# Fitting a nanobody to a helical face of RidA

The site on this Micrococcales RidA, an enamine deaminase that clears reactive intermediates, poses a mixed chemical problem. Small hydrophobic side chains lie among carboxylates and arginines, so a binder must cover the former without stranding the latter away from water. All structures and outcomes here were computed, and each effect reflects a comparison between predicted interfaces rather than a measurement.

Target: MSAGVRRVPEESNGALSSSVTVIGETAYTTVIPLDAEGRLVEGITAQSEAVIDALEVDLAAVGAGLADIAHLTIYLRDLAEHRPAFNEVYARRFGDRVPVRCAVGVAELARPTMLVELTAIAAVPRG

Starting nanobody: QVQLQESGGGLVQAGGSLRLSCAASGNIEEFNAMGWYRQAPGKEREFVAAISYVGLTAYADSVKGRFTISRDNAKNTVYLQMNSLKPEDTAVYYCASFSRRYWGQGTQVTVSS

Numbering is sequential along each chain, with no antibody scheme applied. Edited residues always belong to the nanobody, and each design was built on the current lead, initially the starting sequence.

## The loops along the acidic helix

The first design combined Phe31His, Ala33Phe, Ser52Asp and Phe98Ile. Phe31, Ala33 and Phe98 had rested on the target's Arg93, Glu56 and Ala60, respectively, while Ser52 grazed its Asp53 and Val57. Introducing these edits sharply lowered predicted affinity. No reliable pose emerged; a carboxylate beside target Asp53 was one plausible liability.

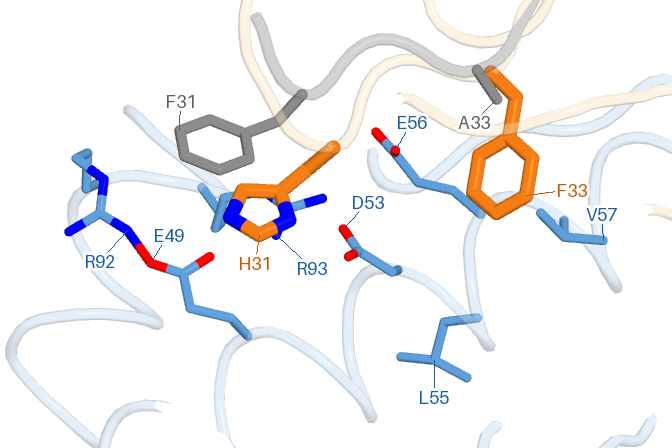
Phe31His and Ala33Phe are overlaid on the earlier pose near target Glu56 and Arg93, with old side chains gray, new ones orange and target residues blue. These views use one predicted model apiece and draw its polar contacts as dashes; a bond that most other predictions lack is treated as absent in the text.

Ser52Leu came with Gly55Leu, at a glycine that brushed target Ala36. Against the current lead, the computed outcome was a large loss. The nanobody no longer docked convincingly, perhaps for lack of room at position 52.

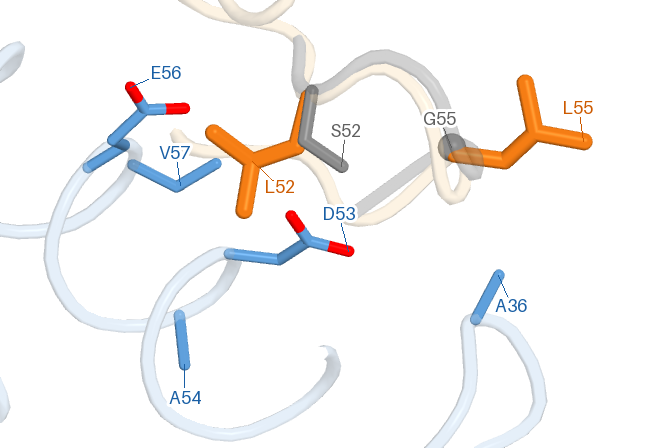
Ser52Leu and Gly55Leu are overlaid on the earlier pose near target Ala36, Asp53 and Val57.

Ala33Arg and Ser52Pro replaced the small residues facing target Glu56 and Asp53. Their effect was to reduce modelled binding severely. The pose became uncertain despite the apparent charge match, possibly through arginine's bulk or proline's backbone constraint.

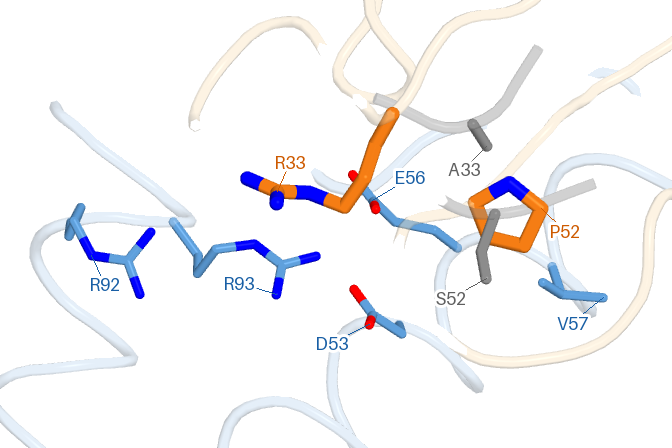
Ala33Arg and Ser52Pro are shown with target Asp53, Glu56 and Val57.

Ser52Tyr was paired with Ser99Glu, replacing two serines in only light contact with the helix, the latter at target Glu56. This variant was predicted to bind far less avidly. With no dependable pose, crowding at 52 and repulsion at 99 both remained possible.

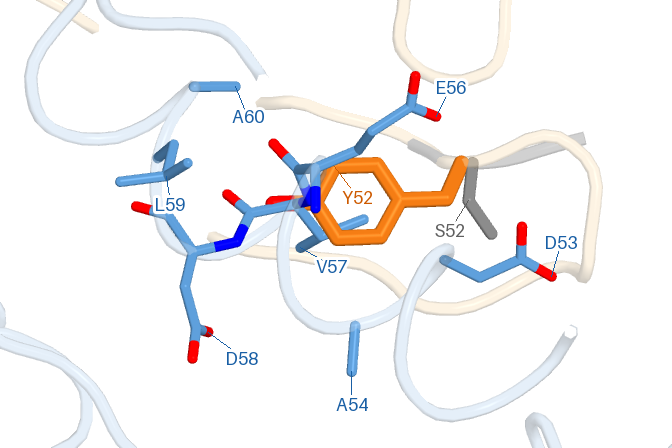
Ser52Tyr is overlaid on the earlier pose near target Asp53, Glu56 and Val57.

Leu56Asn and Arg101Lys changed a leucine lying on target Asp53 and Ala54 and an arginine salt-bridged to target Asp68. Predicted binding deteriorated greatly. No placement was convincing; since lysine kept the charge, losing the hydrophobic leucine seemed the likelier cause.

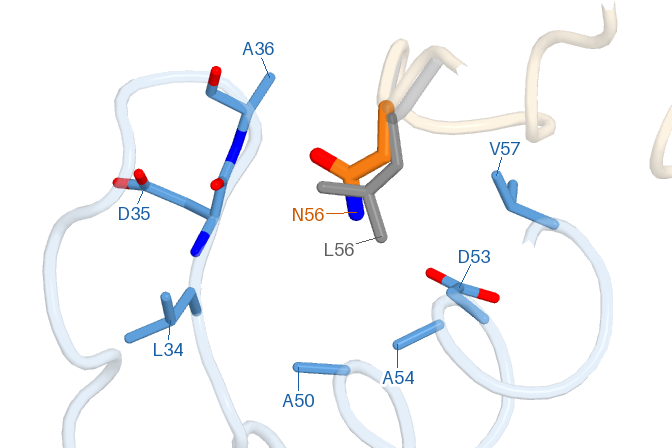
Leu56Asn is overlaid on the earlier pose near target Asp53, Ala54 and Val57.

## The two ends of the interface

Val54Ala and Phe98Thr shrank residues that sat against target Asp53 and Ala60, respectively. Predicted binding was higher, and this became the current lead. Ala54 only skimmed the target, while Thr98 kept the Ala60 contact. Binder Arg100 gained a salt bridge to target Asp68 and a hydrogen bond to the Gly63 backbone, although binder Tyr37 lost its backbone bonds. Smaller side chains may have let the loops reseat, but neither edit was isolated.

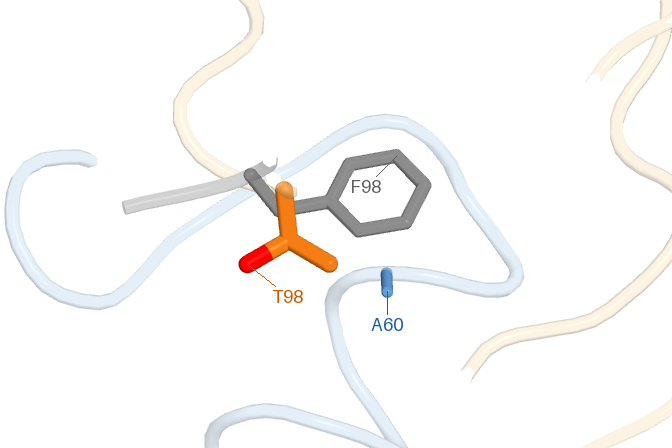
Phe98Thr is shown with target Ala60.

Ala33Ser and Ala58Gly altered the alanines touching target Glu56 and Val57. Introducing them lowered predicted affinity. Ser33 added a hydrogen bond to Glu56, but Gly58 scarcely reached Val57, and binder Leu56 slipped off target Ala36 and Asp53. The new bond apparently did not repay the lost packing.

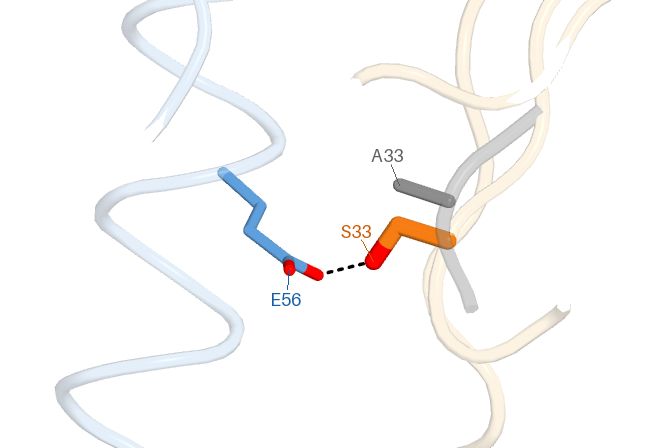
Ala33Ser is shown with target Glu56.

Asn32Phe, at a residue glancing off target Glu56 and Arg93, accompanied Ala58Glu over target Val57. The modelled result was a heavy loss. No trustworthy complex formed, perhaps because the glutamate would approach target Asp58.

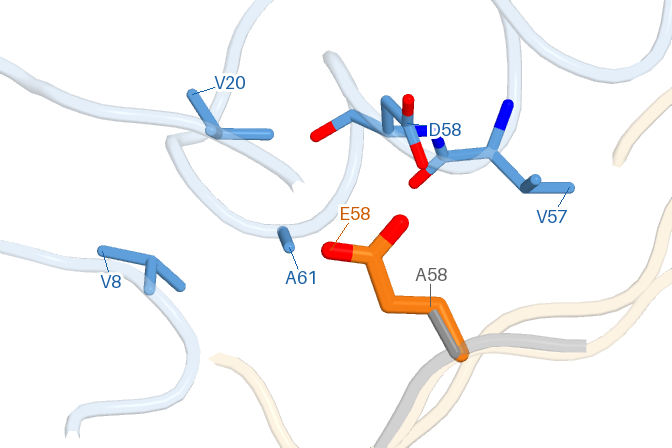
Ala58Glu is overlaid on the earlier pose near target Val57, Asp58 and Ala61.

Ala33Pro and Ser52Pro replaced residues now packed against target Glu56 and Asp53. The pair cut predicted binding drastically. The pose was unresolved; prolines remove backbone hydrogen-bond donors and may have distorted both loops.

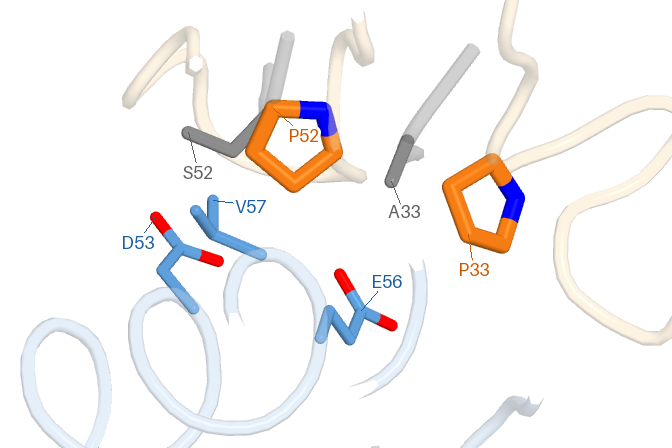
Ser52Pro and Ala33Pro are shown with target Asp53, Glu56 and Val57.

## CDR2 and the CDR3 rim

The next design carried Ile51Tyr, Ser52His, Leu56Asn and Arg100Glu. Ile51 had brushed target Val57, Ser52 met Asp53, Leu56 spanned Asp35, Ala36, Asp53 and Ala54, and Arg100 held Gly63 and Asp68. The variant was expected to bind much less avidly. Docking was unreliable, and with packing altered and a charge reversed, no single cause stood out.

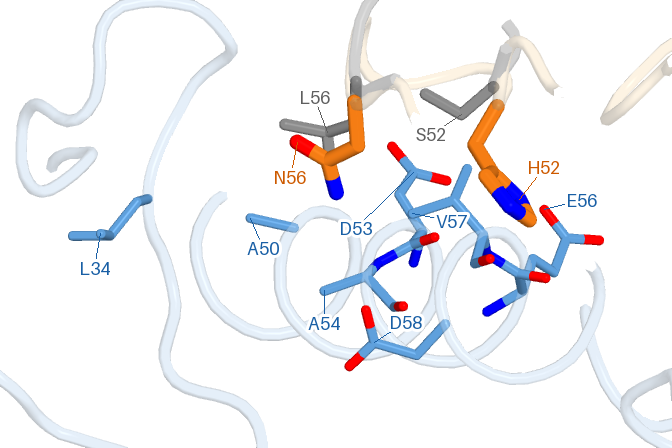
Leu56Asn and Ser52His are overlaid on the earlier pose near target Asp53, Ala54 and Val57.

Gly55Leu, beside target Ala36, returned with Arg100Lys at the Asp68 salt bridge. Modelled binding persisted essentially unchanged, and the current lead stayed. Leu55 hardly engaged the target. Lys100 lost the bridge but bonded to and lay against Gly63, while binder Asn32 gained hydrogen bonds to target Asp53 and Glu56. Tolerance of Leu55 here cast suspicion on Ser52Leu in the earlier pairing.

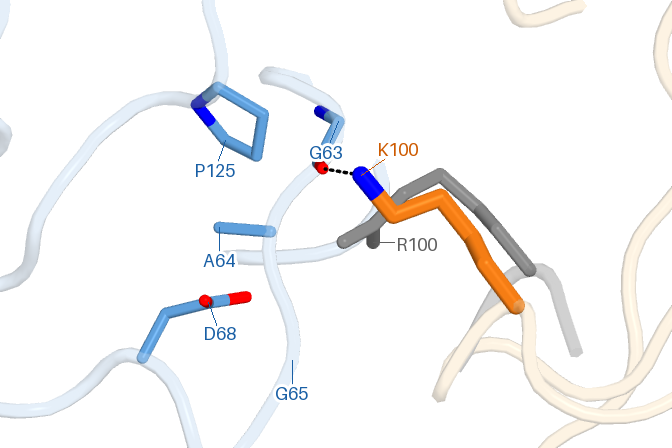
Arg100Lys is shown with target Gly63 and Asp68.

Ala33Val, Ser52Thr, Leu56Asp and Arg100Gln changed the contacts with target Glu56, Asp53, the Ala36–Ala54 patch and Asp68, respectively. Computed binding was far lower. There was no credible pose, and an aspartate between target Asp35 and Asp53 was a natural suspect.

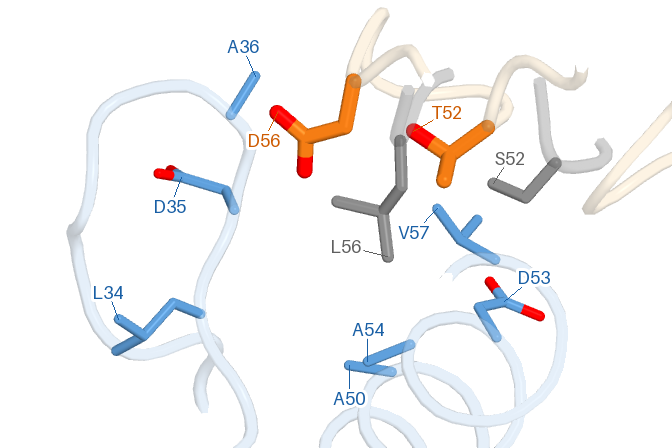
Leu56Asp and Ser52Thr are shown with target Asp35, Ala36, Asp53 and Ala54.

Ser52Pro, Gly55Glu, Ala58Val and Arg100Tyr replaced residues facing target Asp53, Ala36, Val57 and Asp68, in that order. Introducing them greatly weakened predicted affinity. The model found no stable arrangement, as with every previous replacement of Ser52, though the other edits could have contributed.

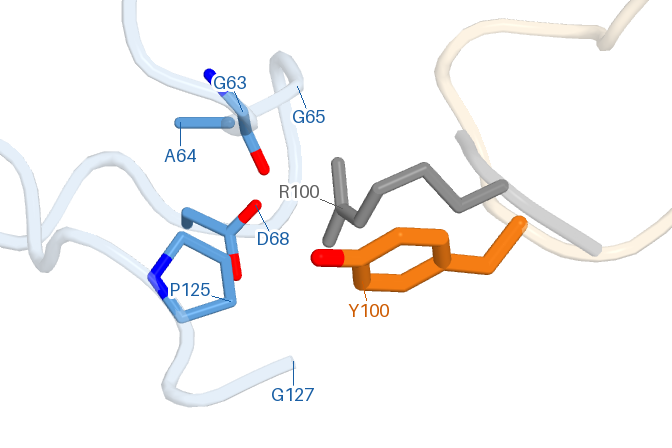
Arg100Tyr is overlaid on the earlier pose near target Gly63 and Asp68.

## The flanks of the central patch

Asn32Tyr was tried alone, where asparagine lightly touched target Glu56 and Arg93. The predicted outcome was a wash, and the edit was not kept. Tyr32 hydrogen-bonded to target Arg92 and leaned on Arg93, contacts that did not explain the lack of gain.

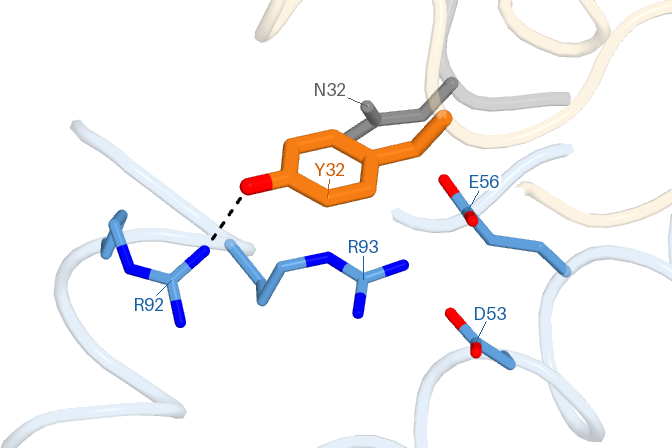
Asn32Tyr is shown with target Glu56, Arg92 and Arg93.

Ile51Phe enlarged a residue just reaching target Val57, while Leu56Ala trimmed the one covering target Ala36 and Ala54. Together they reduced modelled binding steeply. No well-defined complex remained, consistent with a need for leucine's reach, although Phe51 might also have disturbed the fold.

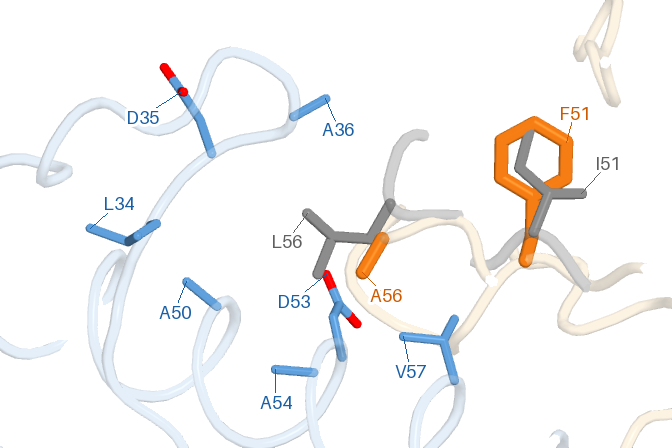
Leu56Ala and Ile51Phe are overlaid on the earlier pose near target Ala36, Ala54 and Val57.

Arg100Leu alone removed the side chain tied to target Gly63 and Asp68. This variant was predicted to bind more avidly, and it became the current lead. Leu100 settled on Gly63 and binder Tyr37 regained its bond to the target Ala60 backbone, though binder Leu56 lost some packing. The salt bridge was evidently dispensable, perhaps because water competes well at the rim.

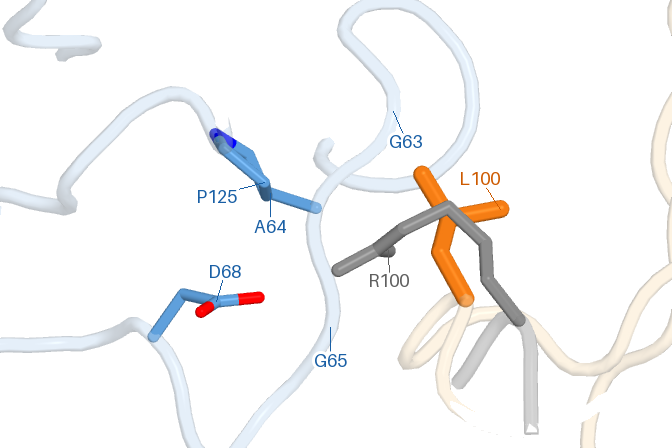
Arg100Leu is shown with target Gly63, Ala64 and Asp68.

Asn32Asp changed a residue now resting on target Arg93, and Ala50Leu one that skimmed target Ala60. Computed binding deteriorated severely. The pose was indeterminate; Leu50 may have crowded the helix, or Asp32 may have been repelled by target Glu56.

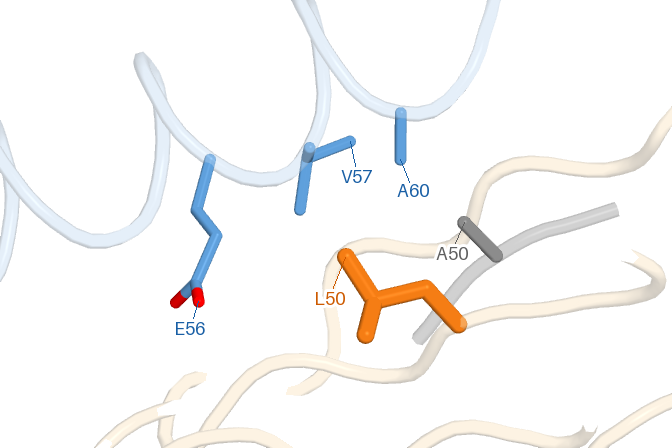
Ala50Leu is shown with target Glu56, Val57 and Ala60.

## The charged margins

Asn32Tyr, again at target Arg93, was combined with Arg101Gly, whose arginine now lay near target Arg97. Predicted binding was higher, giving a new current lead. Tyr32 merely grazed target Glu56 and Gly101 made no lasting contact. Binder Leu56 regained target Ala36 and Asp53 but left Val57, and Leu100 came off Gly63. Relief of repulsion was a plausible reason, since Asn32Tyr alone had been neutral, albeit in an earlier background.

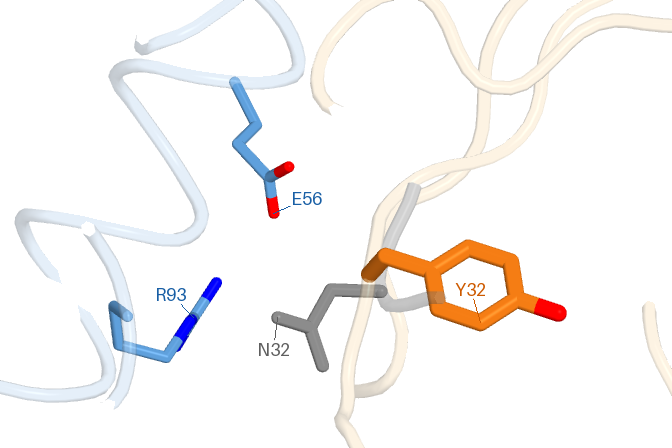
Asn32Tyr is shown with target Glu56 and Arg93.

Phe31Leu, Ala33Val, Tyr53Arg and Ala58Lys came together. Phe31 and Tyr53 had no persistent contacts, Ala33 packed against and backbone-bonded to target Glu56, and Ala58 just reached target Val57. Introducing the set raised predicted affinity, and it was kept. Leu31 and Arg53 stayed clear of the target, while Val33 covered Glu56 and Val57. Lys58 lay along target Val57, salt-bridged Asp58 and hydrogen-bonded to Ser19, and binder Leu56 shifted back onto Val57. Fuller cover of that valine and a matched charge could explain the gain, though no edit was isolated.

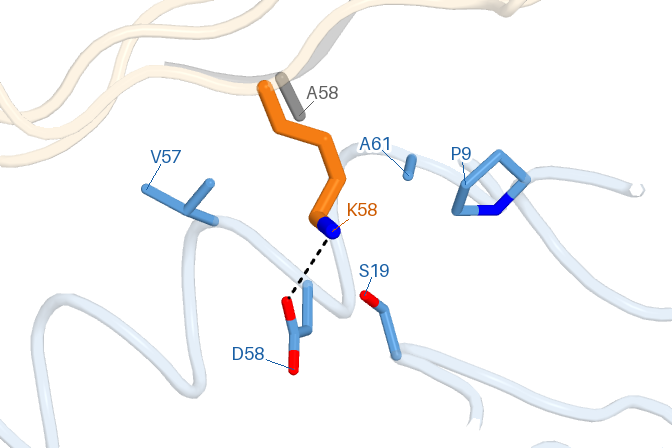
Ala58Lys is shown with target Ser19, Val57 and Asp58.

## What the target wants from a binder

That design was the best overall, with a confidently modelled interface and predicted binding far above the start. It carried Phe31Leu, Asn32Tyr, Ala33Val, Tyr53Arg, Val54Ala, Ala58Lys, Phe98Thr, Arg100Leu and Arg101Gly.

Final nanobody: QVQLQESGGGLVQAGGSLRLSCAASGNIEELYVMGWYRQAPGKEREFVAAISRAGLTKYADSVKGRFTISRDNAKNTVYLQMNSLKPEDTAVYYCASTSLGYWGQGTQVTVSS

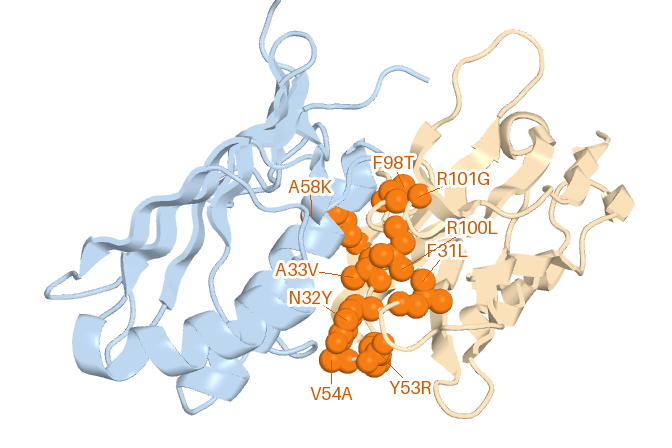
The final complex is shown with the target pale blue, the binder pale orange and side chains that differ from the start as orange spheres.

The predictions favored hydrophobic cover of the helix: binder Val33 and Leu56 around target Val57 and Ala54, and framework Phe47 on target Ala60 and Ala61. Around that core they favored a long, positive side chain at 58 for target Asp58, and small polar ones at 98 and 99. Binder Thr98 and Ser99 bonded to the target backbone at Ala64 and Leu66, with Ser99 also reaching Glu56, while Tyr37 and Asp61 held the backbone of target Ala60 and Glu10. Binder Tyr32 met target Arg92 and Arg93, though it brought no gain alone.

The models preferred leucine to arginine at 100, the only gain traced to a single edit. They argued against replacing Ser52, shortening Leu56 or making it polar, placing acids near the target's carboxylates, and leaving a positive charge near target Arg97. Those warnings all rested on combined edits, so they remained inferences.